# Fitting a minibinder to a phage head completion protein

A tyrosine sits on a strand of a phage head completion protein from Eubacteriales, offering a broad aromatic ring to any partner. The surface around it is the target for a helical minibinder of 67 residues. All structures and binding effects here come from computation, and none from measurement.

The target sequence: MSAIIRNFKPYTLQKRTKKQNKSGQWVYDWEDVKTIDIAIYPANYTILTSANQKYAESTNTGLTPEKDIKAEINRIYVNDNEVYEITFSNPIGKFTQLYLKQVIFNG

The starting binder: DEIERLAKELRELLEQLDEEYEEIRQGYLQAANQLAQQNSEEAIYQLAGAIDIVKAILEEQRERRSQ

Predicted starting complex, target first:
Amino acid sequence: MSAIIRNFKPYTLQKRTKKQNKSGQWVYDWEDVKTIDIAIYPANYTILTSANQKYAESTNTGLTPEKDIKAEINRIYVNDNEVYEITFSNPIGKFTQLYLKQVIFNG
Amino acid sequence: DEIERLAKELRELLEQLDEEYEEIRQGYLQAANQLAQQNSEEAIYQLAGAIDIVKAILEEQRERRSQ
């Protein structure tokens, strides 16, 4: 049952951590937590017609069986050039619904 | 009312899921009922996202049937 969604793919769940740089300043960095399965889909008409400003920032939605995901702490790592920032995390039964913003790096 | 419209649409989409998606269907049915009672803009946002996800799952279901 849980493996039925064909678009489940493995991604690295990261969490924001606070550490000191070489100058002694506190800065944030991303730490790998674990690999999780997420089905990621593009945003479409229903999402884009919402009046909520959080919605306007989302490029994608996702569904995952992983439960402990918090927008203010976590992000989804795909590779060195691509992450998904989490704009909202909503528990749905045995799953978590995610609202995502794709961020692409070119260097 | 926008919430009632979205909740109705979500329930109609959930009816189209095959039996293999029963856990997803039940989770979203329960969520739809709870969100419809909240009568808030956050509920609208959550229902809209649910509709989009279920539509994507239905497309995957349709593609499976045609293979």
């Amino acid at each position: 049952m849980s493996a039925i969604i064909r678009n489940f793919k493995p991604y690295t769940l990261q969490k924001r951590t606070k550490k000191q740089n070489k100058s002694g300043q506190w800065v944030y960095d991303w730490e790998d937590v674990k690999t999780i399965d997420i089905a990621i889909y593009p945003a479409n008409y229903t999402i884009l017609t919402s009046a909520n400003q959080k919605y306007a920032e989302s490029t994608n939605t996702g569904l995952t069986p992983e439960k402990d995901i918090k927008a203010e702490i976590n992000r989804i790592y795909v590779n060195d050039n691509e992450v998904y920032e989490i704009t909202f995390s909503n528990p749905i039964g045995k799953f978590t619904q995610l609202y995502l913003k794709q961020v692409i790096f070119n260097g | 009312d926008e919430i009632e419209r979205l909740a109705k649409e979500l329930r109609e989409l959930l009816e189209q899921l095959d039996e293999e998606y029963e856990e997803i269907r039940q989770g979203y049915l329960q969520a739809a009922n709870q969100l419809a009672q909240q009568n808030s803009e956050e509920a609208i946002y959550q229902l809209a996202g649910a509709i989009d996800i279920v539509k994507a799952i239905l497309e995957e279901q349709r593609e499976r049937r045609s293979q």

That tyrosine is the target's Y41. The binder's third helix runs past it toward Y99, while its second helix meets the target's I92, K94 and F95. Each mutant is made from, and compared with, the best design so far, called the working design.

## The third helix and the edge near I4

A48Q, in the third helix, leaves predicted stability about the same. The alanine rests against the target's T46, whereas the glutamine only grazes Y41. The binder shifts, gaining some contacts but losing the hydrogen bond from its Y28 to the target's Q97. The starting design stays.

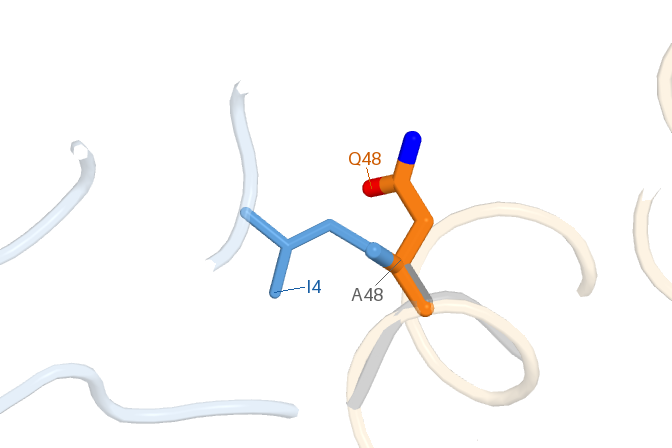
A48Q near the target's I4, with the old binder laid onto the new pose; in close-ups, the old side chain is gray, the new one orange and the target blue. In every panel, a dashed line is a polar contact in that particular model; only those that persist from model to model count as bonds in the text.

Y21L, in a binder loop, is predicted to stabilize the complex and enters the working design. The tyrosine only brushes the target's I4, but leucine settles against it. The binder also shifts, and its D52 gains a hydrogen bond to the backbone of the target's N44, so the benefit may come from the overall fit.

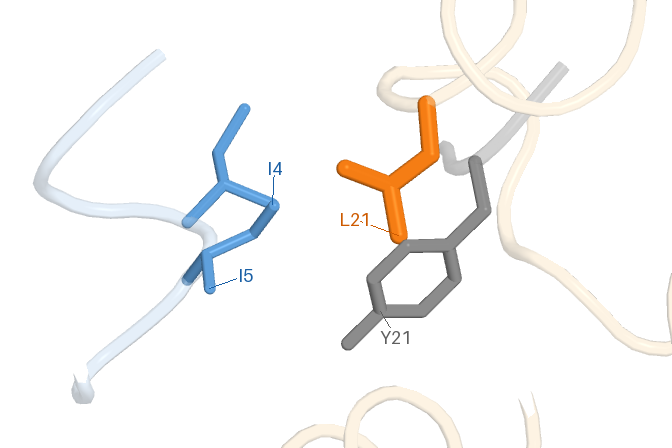
Y21L beside the target's I4 and I5.

A56L, in the third helix, is computed to be unfavorable and is dropped. Both alanine and leucine lie against the target's Y41. The contacts do not explain the loss, though leucine's branched shape may suit the ring poorly.

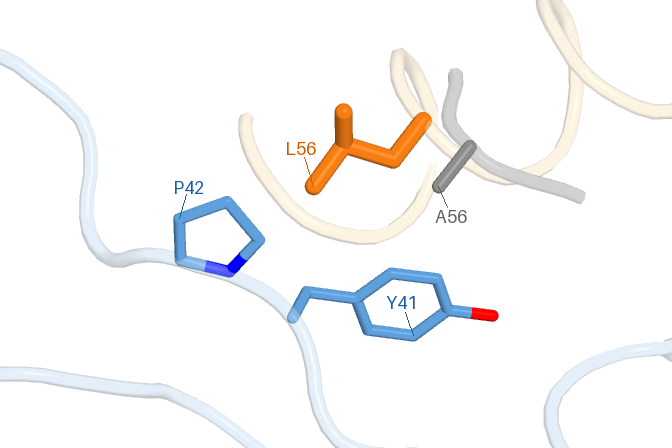
A56L with the target's Y41 and P42.

Together, E23N in the second helix and R64L in the third are predicted to destabilize the complex sharply. Neutral asparagine gives up the salt bridge to the target's K94. At position 64, an arginine that skims the target's I4 becomes a leucine against A3 and R6. The lost charge pair is a plausible cause, but the effects cannot be separated. Neither edit is kept.

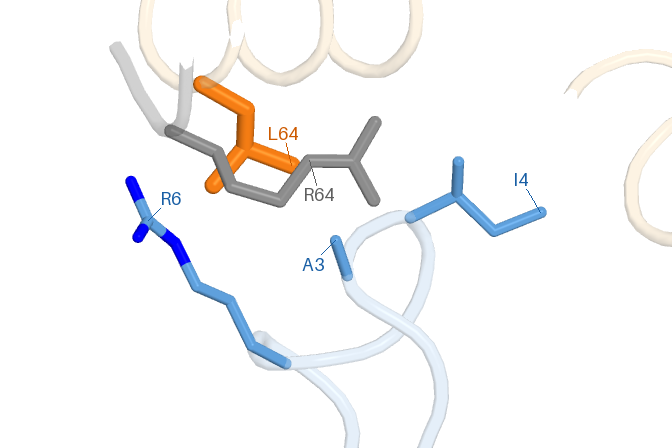
R64L with the target's A3, I4 and R6.

With the loop edit E20L, the binder is far less likely to bind, by the model. The glutamate has only glancing contact with the target's I4, and the mutant cannot be placed reliably, so contacts offer no explanation. E20 stays.

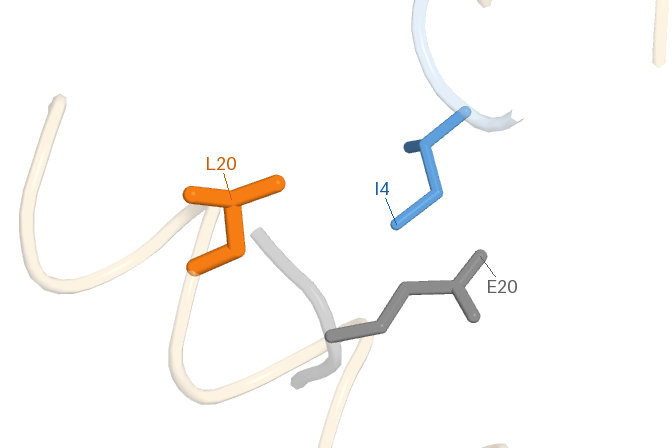
E20L near the target's I4, with the mutant laid onto the earlier pose.

## The strand face and its rim

G27A in the second helix, paired with I53H in the third, is computed to be strongly unfavorable. Alanine makes firmer contact with the target's I92 than glycine does. The binder's I53 nestles among the target's Y41, T61, L63 and Q97, while histidine leaves Y41 and L63 and hydrogen-bonds to the target's Y45 and T61. The binder's own Y45 loses its backbone hydrogen bond to Y99. This mutant alone cannot assign blame, and both edits are discarded.

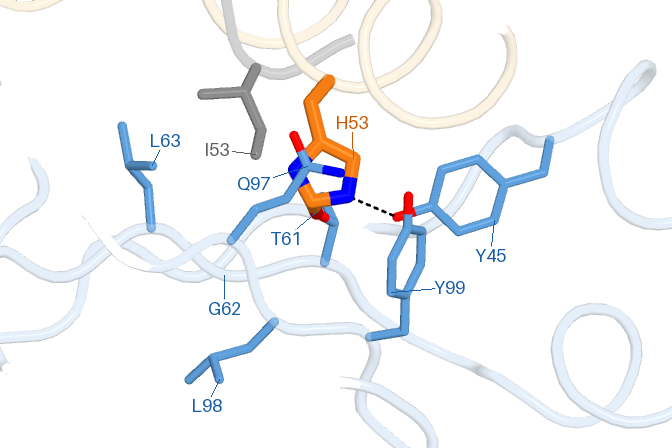
I53H among the target's Y45, T61, L63, Q97 and Y99.

Combining Y28K in the second helix with I53T is predicted to destabilize the complex greatly, and neither is retained. The original tyrosine covers the target's L63 and I92 and hydrogen-bonds to Q97, which I53 also touches. The mutant has no dependable pose. Swapping both hydrophobic side chains for more polar ones probably undermines this patch.

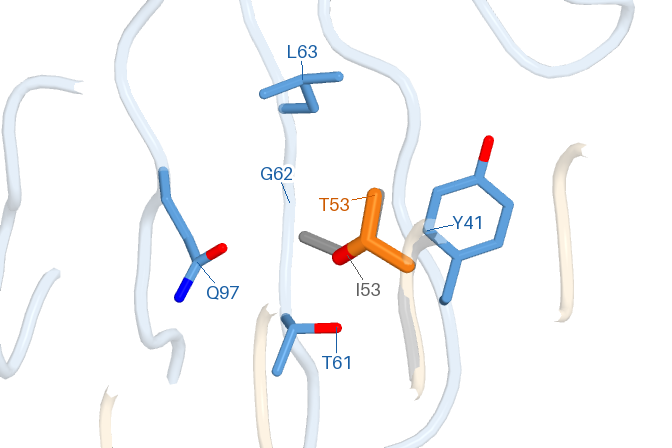
I53T with the target's Y41, T61, L63 and Q97, the mutant laid onto the earlier pose.

L21Q makes the binder about as likely to bind as before, by the model. Glutamine gives up leucine's contact with the target's I4 and finds no lasting replacement, and the binder sits differently. This suggests that the earlier gain owes more to removing tyrosine than to touching I4. L21 remains.

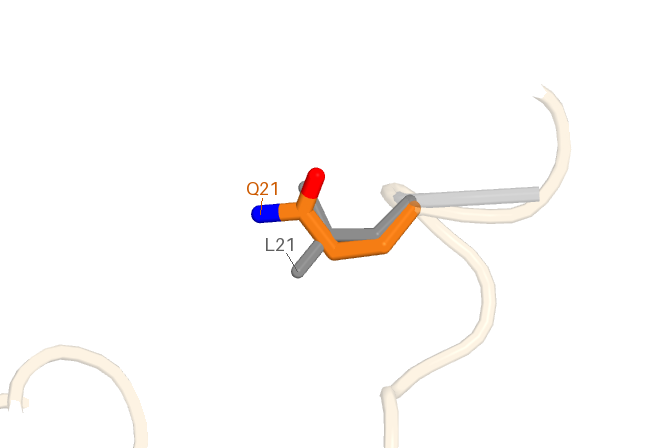
L21Q, with the old binder laid onto the new pose and no target residue close enough to draw.

E60V, late in the third helix, is computed to be unfavorable. Glutamate lies along the target's R6, whereas valine contacts I4. An acidic group likely suits the neighboring arginine better, even without a salt bridge. The working design keeps E60.

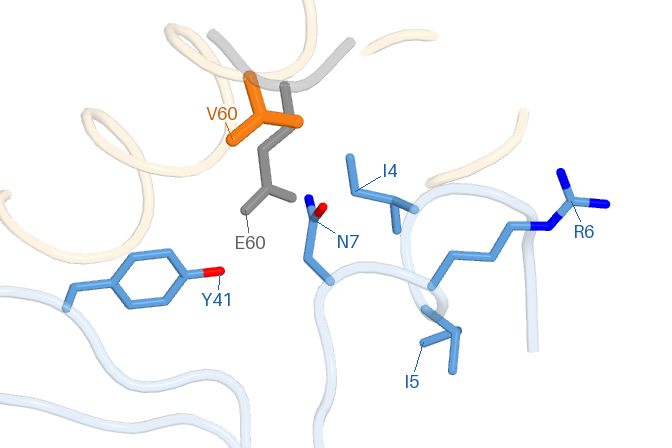
E60V near the target's I4, R6 and Y41.

On its own, I53H leaves the binder far less likely to bind, by the model, and is rejected. Isoleucine's snug fit against the target's Y41, T61, L63 and Q97 gives way to an uncertain placement. A flat, polar ring seems ill suited here, and this edit could account for the earlier loss alongside G27A.

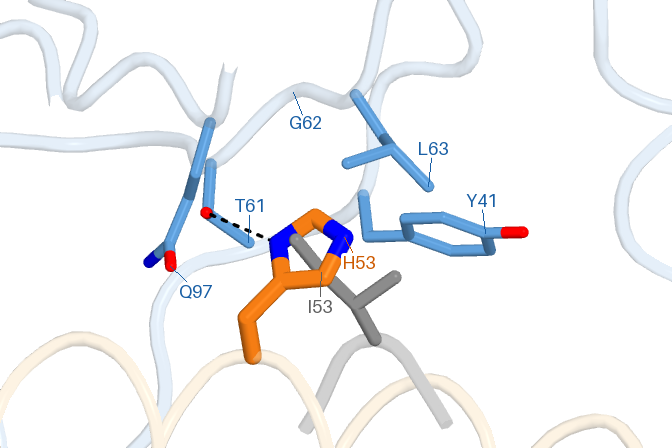
I53H with the target's Y41, T61, L63 and Q97.

## The I92 loop and the surface around Y99

G27S is predicted to stabilize the complex, and the working design takes it on. Glycine hardly reaches the target's I92 and G93. Serine fits against I92 and F95 and hydrogen-bonds to the backbone of K94, apparently filling a small gap. The binder's A31 also meets I92, and its A50 gains a backbone hydrogen bond to Q97.

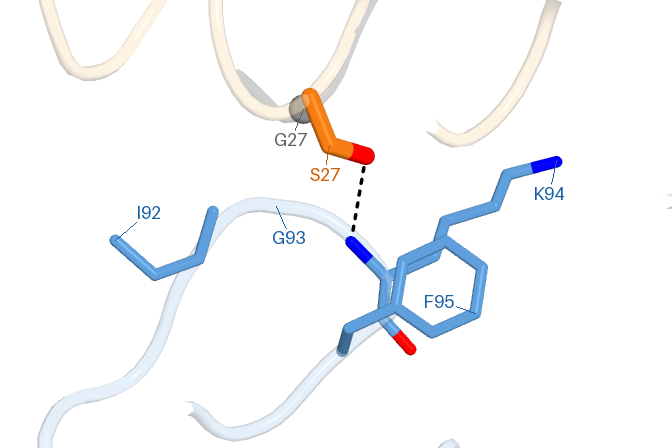
G27S with the target's I92, G93, K94 and F95.

G49S, in the third helix, is computed to be unfavorable, so glycine stays. G49 makes a backbone hydrogen bond to the target's Y99, and serine also bonds to that residue while pressing against it. But the binder's Y45 and Q46 lose their backbone hydrogen bonds to Y99 and Q97. Even a small side chain may disturb the helix's close approach.

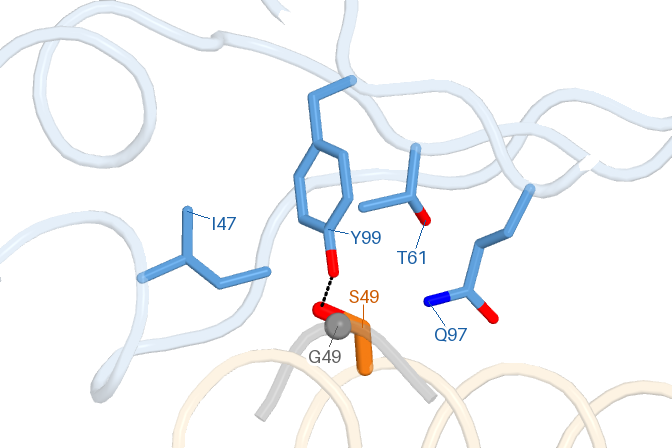
G49S with the target's I47, T61, Q97 and Y99.

Next door, A48I makes the binder more likely to bind, by the model, and is carried forward. Alanine touches the target's T46, and isoleucine extends that contact to I47. Added hydrophobic contact is the likely benefit, one that polar glutamine did not supply. Nearby, the binder trades a hydrogen bond from its E42 to the target's Y55 for one from E41 to N52.

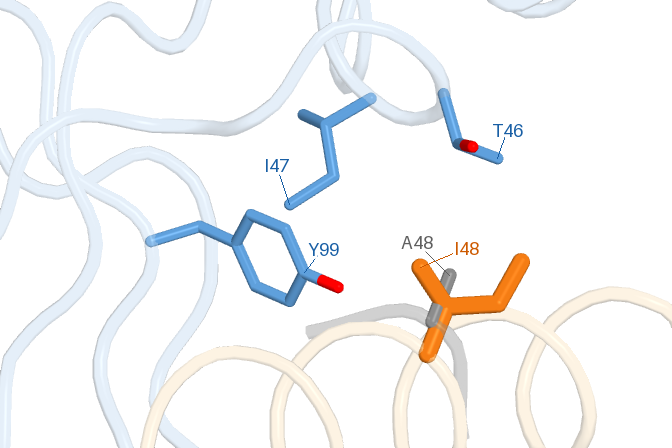
A48I with the target's T46, I47 and Y99.

## The acidic positions and the stretch from Y41 to N44

E60D is computed to be roughly neutral and is not adopted. In the current working design, glutamate only skirts the target's R6 and its neighbors, and aspartate does much the same. Keeping the charge may matter more than side-chain length.

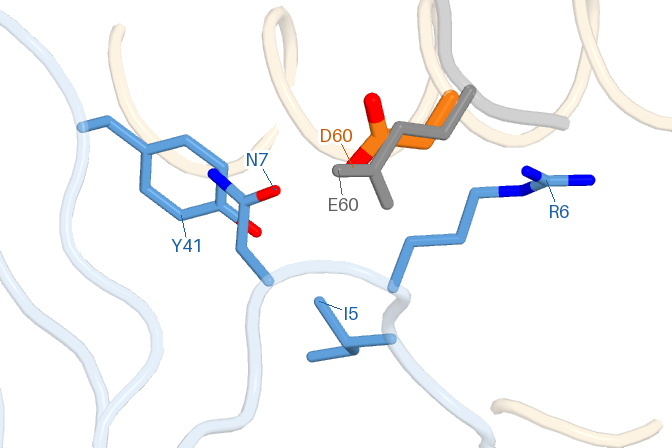
E60D near the target's I5, R6, N7 and Y41.

Pairing E23D with E60D also brings little predicted change in stability. D23 preserves the salt bridge to the target's K94 and the contact with F95, while D60 stays peripheral. Either acid appears to serve, and the working design keeps both glutamates.

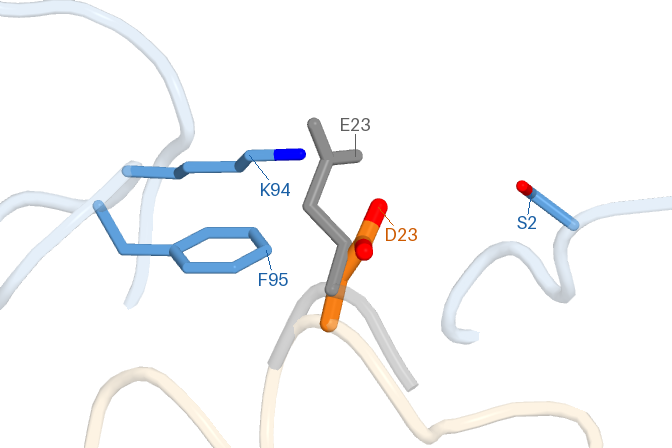
E23D with the target's S2, K94 and F95.

D52Q and A56Y, a turn apart on the third helix, are together predicted to stabilize the complex. Aspartate engages the target's N44, but the longer glutamine hydrogen-bonds to T61 and the backbone of P42 and N44, and also touches A43. Tyrosine extends alanine's Y41 contact to P42 and bonds to that proline's backbone, which leucine's side chain cannot do. The edits share the credit, and both join the working design.

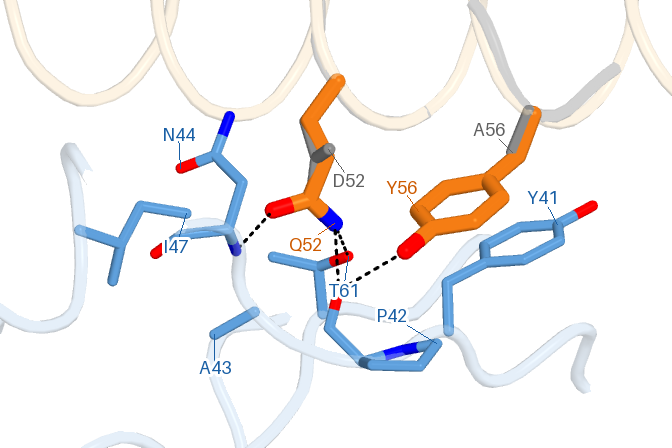
D52Q and A56Y along the target's Y41, P42, A43, N44 and T61.

E20D with Q52R is computed to be highly unfavorable. Position 20 trades a faint contact with the target's I4 for one with A3. Arginine replaces glutamine's network with a hydrogen bond to the backbone of A43, and the binder's E41 and R64 lose hydrogen bonds too. The broken network may be responsible, but position 20 also proved sensitive earlier. Both edits are set aside.

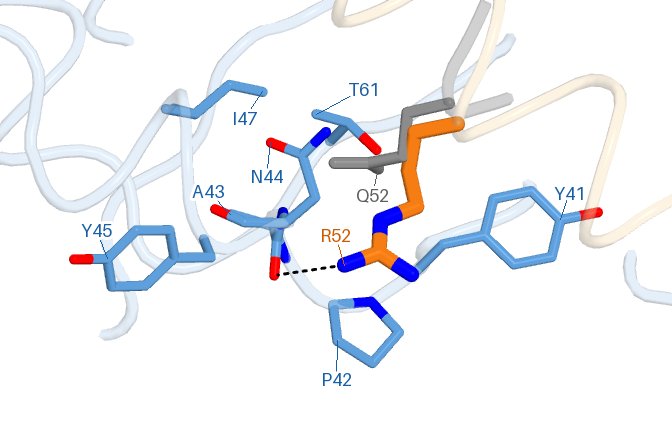
Q52R with the target's P42, A43, N44 and T61.

## What this target wants

The best design carries Y21L, G27S, A48I, D52Q and A56Y. It has a confidently modelled interface and is far more likely to bind than the start, by the model.

Its sequence: DEIERLAKELRELLEQLDEELEEIRQSYLQAANQLAQQNSEEAIYQLIGAIQIVKYILEEQRERRSQ

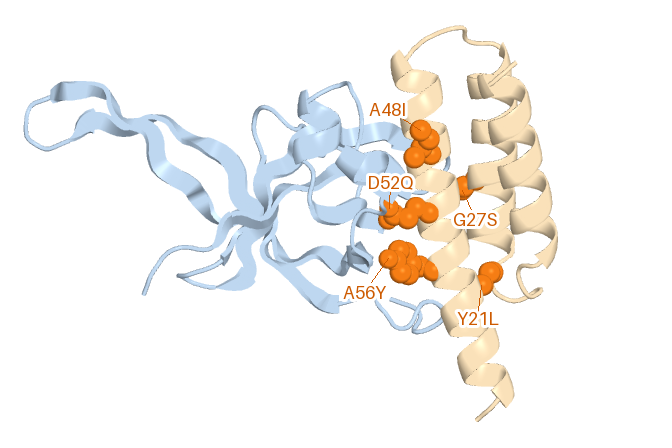
The final complex, with the target pale blue, the binder pale orange and side chains that differ from the start as orange spheres.

The predictions favor a hydrophobic center, with the binder's I53 and Y28 around the target's L63 and Q97, and I48 against T46 and I47. Glycine at binder position 49 appears to preserve the backbone hydrogen bonds along the target's strand. Around that center, they favor polar groups that reach the target's backbone: serine at 27, and glutamine at 52 paired with tyrosine at 56. At the edges, they favor an acid at 23 for the target's K94, another at 60 near R6, and the original glutamate at 20. Position 21 accepts leucine or glutamine.

The predictions discourage histidine at 53, serine at 49, valine at 60 and leucine at 20 or 56. E23N, R64L, Y28K, I53T, E20D and Q52R also call for caution, though their predicted losses come only from paired edits.